The site on this Bacteroidota cupin 2 conserved barrel domain protein poses an awkward chemical problem: a binder has to fit loops rich in proline and glycine while also covering a neighbouring helical surface where nonpolar and polar side chains mix. We start from a helical minibinder of 64 residues.

Target sequence: MKVEKEVICLGHRIIPHQTSGSYDLIEGISAPGVPGPPPHYHSKYHEVFVVTEGALEFLIDGNPVTVKAGESIDIPANTLHTFTNQGESNCRYLNIHSPKGFLGLFETFGVDASEQHAFEKSVAPDVISRVLQRATDFDMHIIVS

Starting binder: DIEEIKEKYENVEPGDYFEAEVIAYYQLFPARRGYGDYSKEDIEQLEAIYEEVKRKRKAYEAAQ

Every structure here is predicted, and every effect comes from comparing computed interfaces, with nothing measured. Each candidate is made from the best design so far, the reference, and judged against it.

The first candidate is R33M, in the binder's second helix, where the arginine lies against target P32 and G33 and forms a salt bridge with target E88. The variant's predicted grip is about as tight as before. Methionine finds no lasting partner, which suggests that the salt bridge is worth little in this setting. The reference stays.

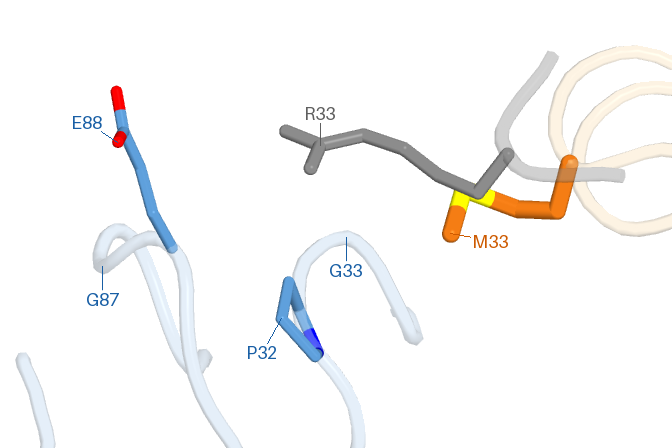
R33M beside target P32, G33 and E88, with the old side chain gray, the new one orange and target residues blue. Only one of the repeated predictions is pictured each time, with dashes for its possible hydrogen bonds; the description keeps to bonds found in a majority of the models.

Y26V replaces a tyrosine on the same helix that touches target L10, P35, V123 and I128 and hydrogen-bonds to the backbone of target G36. With valine in the sequence, expected affinity is far lower. The binder can no longer be placed reliably; presumably a short, branched side chain cannot span the target's loop and helical surfaces as the ring does.

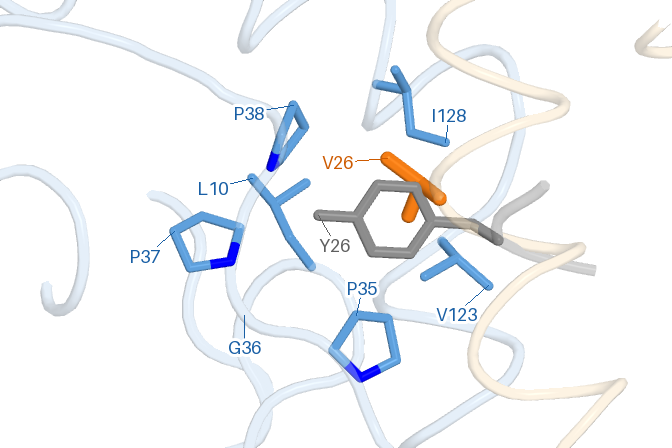
Y26V among target L10, P35, G36, V123 and I128.

Next come E19F, F29Q, P30A and Y35N together. Binder E19 hydrogen-bonds to target S129 and touches L132, while binder F29 grazes target G33. Binder P30 and Y35 share target F119 and reach its P35 and A31, respectively. Predicted target engagement is greatly reduced. No trustworthy pose emerges, and the loss cannot be assigned to any one substitution.

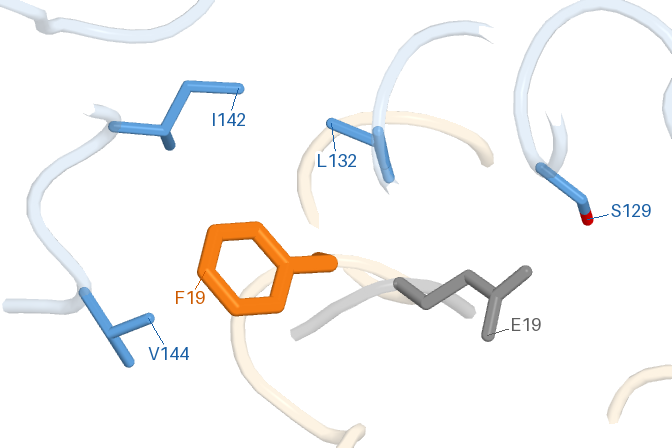
E19F laid onto the earlier pose, near target S129, L132, I142 and V144.

D37N removes a charge from a binder loop that only brushes target H117 and E120. The modelled grip is essentially no tighter or looser. Asparagine makes no persistent contact, so the position looks peripheral, and the substitution is not kept.

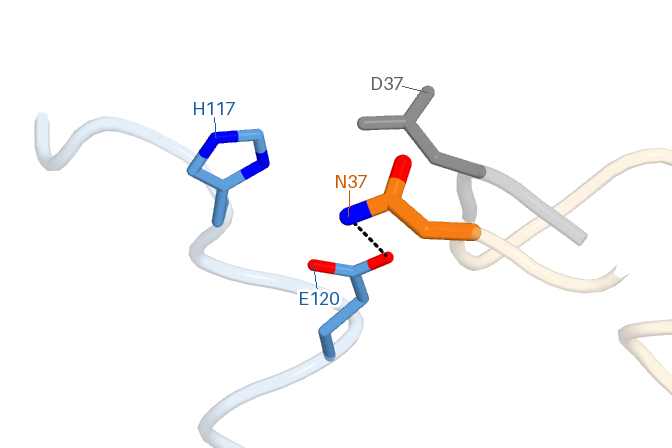
D37N near target H117 and E120.

Another candidate combines E10L, F18Y, I23A and R33S. Binder E10 has no regular partner, but F18 rests on target I142 and V144, I23 on target P125 and I128, and R33 on target P32 and G33, with its salt bridge to E88. With these in place, predicted affinity is much lower, and the pose becomes uncertain. Disturbed nonpolar packing at binder positions 18 and 23 is a plausible cause, though neither is tested alone.

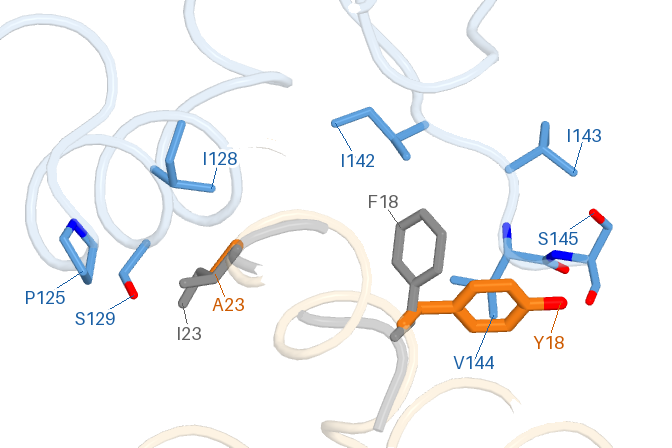
F18Y and I23A laid onto the earlier pose, near target P125, I128, I142 and V144.

D1S, E19N, R33M and R57N replace four charged residues. Binder D1 skims target P125, E19 engages target S129 and L132, R33 pairs with target E88, and R57 hydrogen-bonds to the backbone of target S145. Computed engagement is comparable to the reference, which stands. Binder N19 still touches target L132, M33 meets target V34, and S1 and N57 make little or no contact. The lost polar links seem dispensable here, unless new packing offsets them.

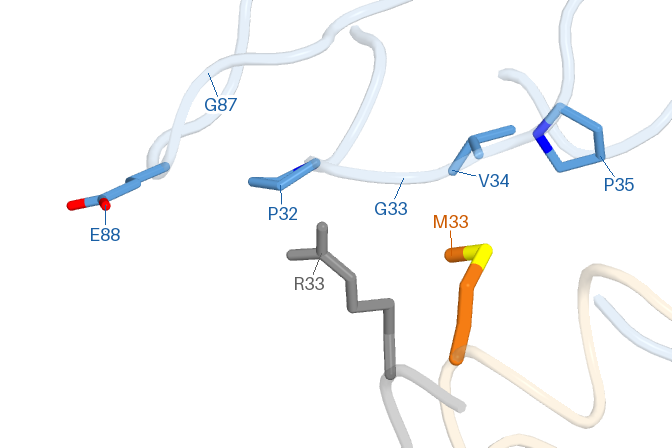
R33M beside target P32, G33, V34 and E88.

R33F puts an aromatic ring where the arginine meets target P32, G33 and E88. The predicted hold on the target is much the same, so arginine stays. Phenylalanine keeps the contacts with target P32 and G33 without the salt bridge, again suggesting that this charge pair adds little.

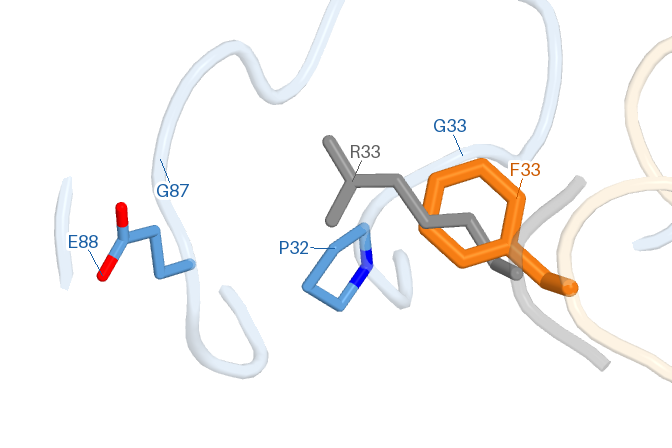
R33F beside target P32, G33, G87 and E88.

Y26H returns to the tyrosine that lies among target L10, P35, V123 and I128 and bonds to the G36 backbone. Once histidine is in the sequence, expected affinity is far higher, and this becomes the reference. Histidine retains target P35, V123 and I128 but gives up L10 and the hydrogen bond. Meanwhile binder V22 reaches target P38, and binder F29 reaches target P35. A smaller ring may let the helix settle more comfortably while still filling space that valine cannot.

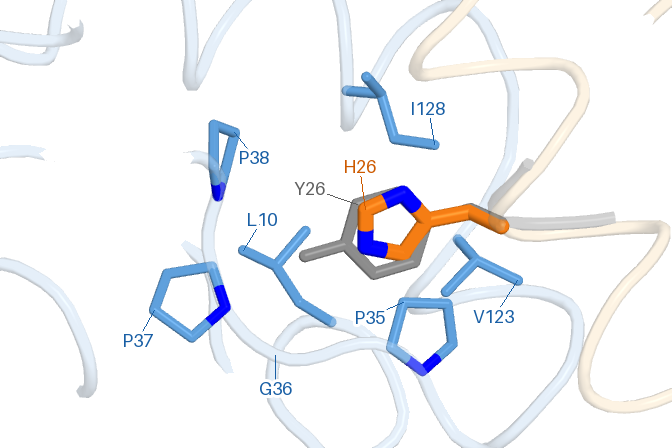
Y26H among target L10, P35, G36, P38, V123 and I128.

R33M is now tried in this reference, where the arginine touches target P32 and G33 and hydrogen-bonds to the backbone of target G87. Modelled engagement falls sharply. Methionine shifts to target V34, and binder P30 loses target P35. Since the same substitution was neutral earlier, the histidine-bearing binder may depend more on the arginine's hold on these loops.

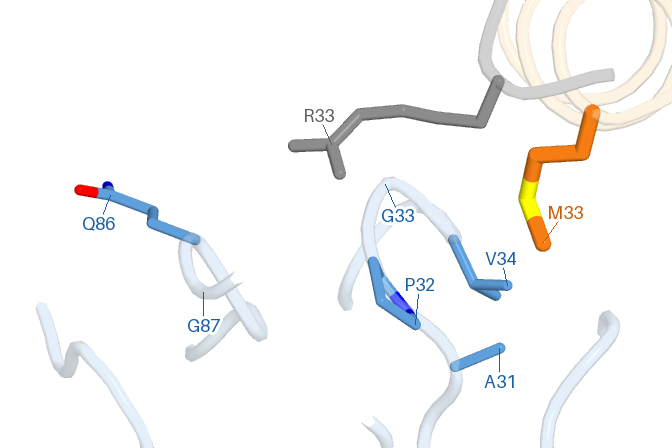
R33M beside target P32, G33, V34 and G87.

Y35D changes a binder loop tyrosine that leans on target A31. The variant's predicted grip is looser. Aspartate hydrogen-bonds to target H117 and the backbone of F119 and E120, but sits close to the negative charge of that glutamate. Packing also shifts elsewhere, with binder V22 leaving target L132. Repulsion and lost packing probably outweigh the new bonds.

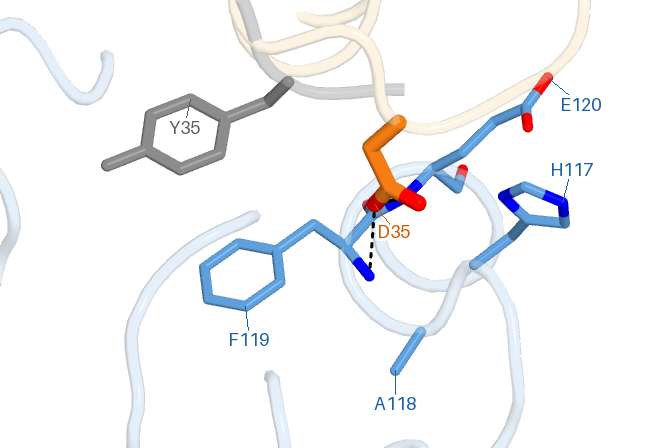
Y35D near target H117, F119 and E120, with the old binder laid onto the new pose.

R33K keeps the positive charge of the arginine that contacts target P32, G33 and G87. With lysine there, computed affinity is about unchanged, and so the reference remains. Lysine touches only target G33, and binder V22 loses target P38. Set beside methionine, this hints that a long, charged side chain suits the position in this background.

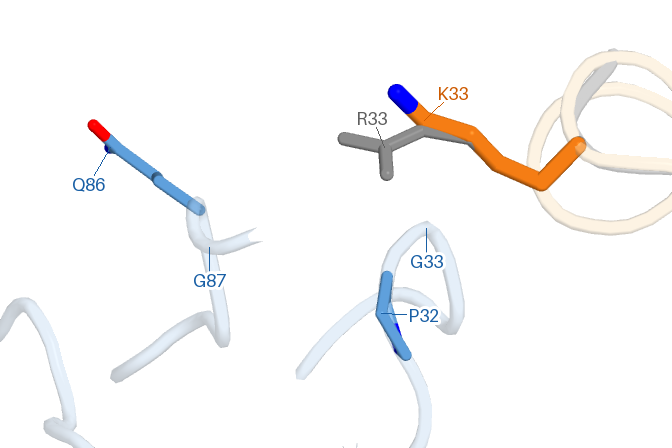
R33K beside target P32, G33, Q86 and G87.

F29A trims away a binder ring that rests on target P35. The predicted effect is reduced engagement. Alanine still reaches that proline, while binder E4 loses target P125. The smaller side chain probably covers less of the loop, although the contacts alone do not explain the drop.

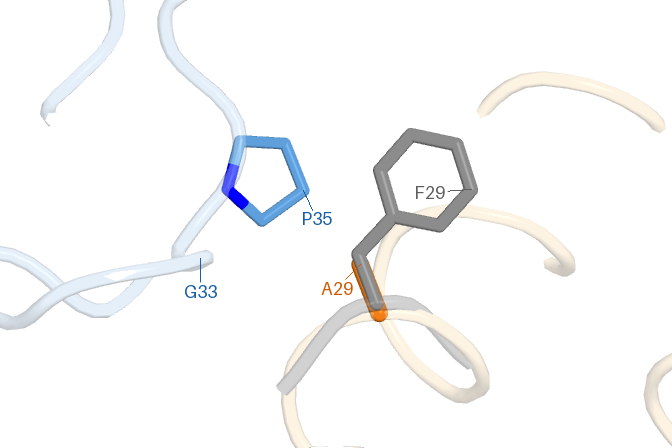
F29A beside target G33 and P35.

R57G removes a side chain in the binder's third helix that now lies against target V144. The modelled grip is neither appreciably tighter nor looser, and arginine is retained. Glycine makes no stable contact, so this edge of the interface seems to contribute little.

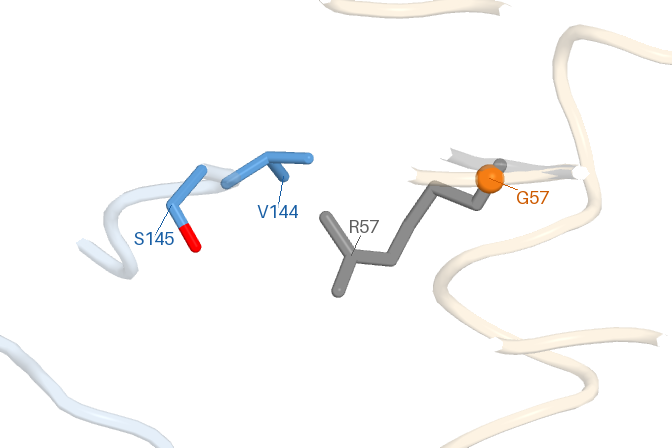
R57G near target V144 and S145.

E4K, H26Y, F29M and P30F arrive together. In the reference, E4 touches target P125, H26 spans target P35, V123 and I128, F29 meets target P35, and P30 sits against target V34, P35 and F119. With all four in place, expected affinity is far lower. Tyrosine recovers its original contacts, M29 keeps target P35, F30 meets target F119 and V123, and K4 has no steady partner. Binder Q27 also loses its hydrogen bond to the target V123 backbone. Restoring tyrosine is the obvious suspect, given Y26H alone, but the other substitutions may contribute.

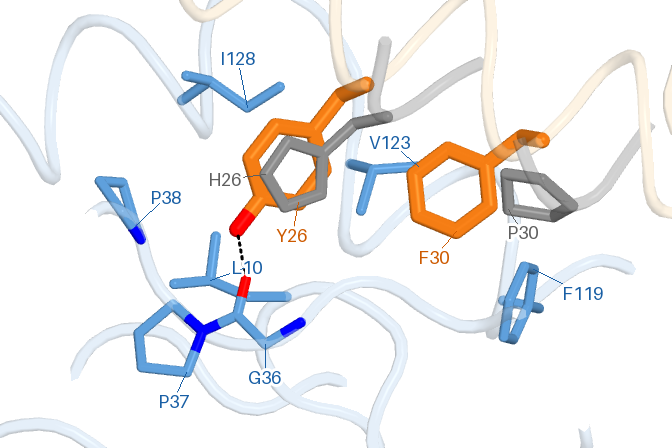
H26Y and P30F among target L10, G36, F119, V123 and I128.

P30L alone replaces the second-helix proline that sits against target V34, P35 and F119. Predicted engagement improves, and the candidate becomes the reference. Leucine reaches toward target E120 and V123, while binder F29 gains target G33 and V34 and binder F18 gains target L132. A flexible aliphatic side chain may fit the target's helical surface better, and removing proline may also ease the binder's helix.

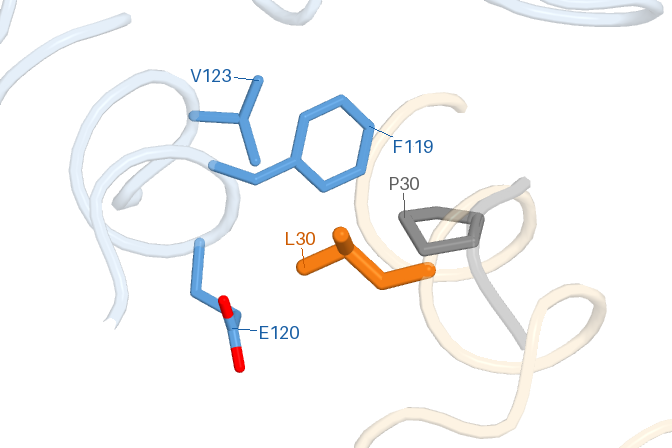
P30L near target F119, E120 and V123, with the old binder laid onto the new pose.

Y25E, F29A, R33M and E61Q are then combined. Binder Y25 touches target P35, F29 covers target G33 through P35, R33 now only grazes target A31 and P32, and E61 lies on target V144. The variant's predicted grip is tighter, and all four are kept. Binder E25 and A29 both retain target P35, M33 settles against target V34 and F119, and Q61 just brushes target V144 and S145. F29A and R33M each did harm in the preceding reference, so perhaps L30 changes what fits nearby, but no single substitution can take the credit.

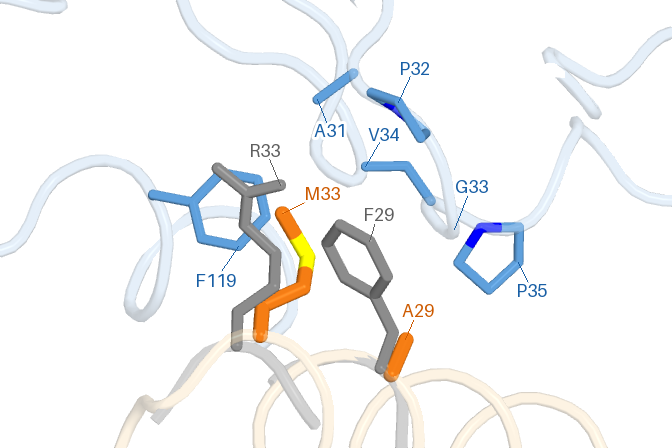
F29A and R33M beside target G33, V34, P35 and F119.

That candidate is the best overall. It carries Y25E, Y26H, F29A, P30L, R33M and E61Q, has a confidently modelled interface, and is predicted to bind far better than the starting design.

Final binder: DIEEIKEKYENVEPGDYFEAEVIAEHQLALARMGYGDYSKEDIEQLEAIYEEVKRKRKAYQAAQ

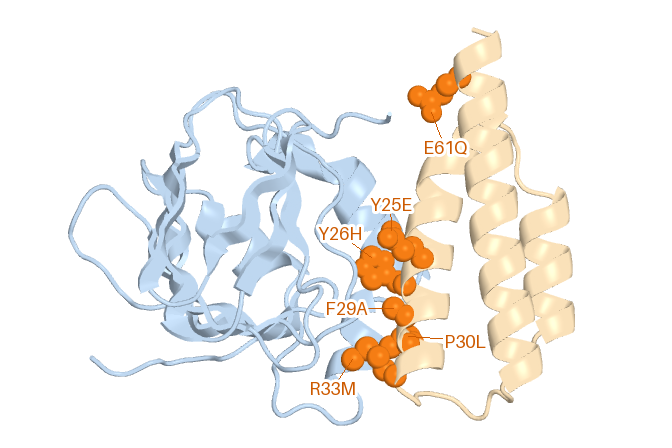
The whole final complex, with the target pale blue, the binder pale orange and side chains that differ from the start as orange spheres.

The predictions favor a binder that lays its second helix across both the target's loops and its helical patch. The clearest preference is at binder position 26, where a compact histidine ring against target P35, V123 and I128 does far better than tyrosine or valine. At position 30, leucine is preferred to proline and ends up against target F119, E120 and V123. Nonpolar F18, V22 and I23 on the binder cover target P125, I128, L132, I142 and V144, although their individual worth is untested.

Binder positions 29 and 33 depend on their neighbours. Alongside H26 and P30, the predictions favor phenylalanine at 29 and arginine or lysine at 33, whereas alanine and methionine are accommodated in the final combination with L30. They argue against a short, branched residue at 26 and against trading binder Y35 for an aspartate near target E120. Overall, they appear to reward side chains that fit the surface more than extra hydrogen bonds or salt bridges.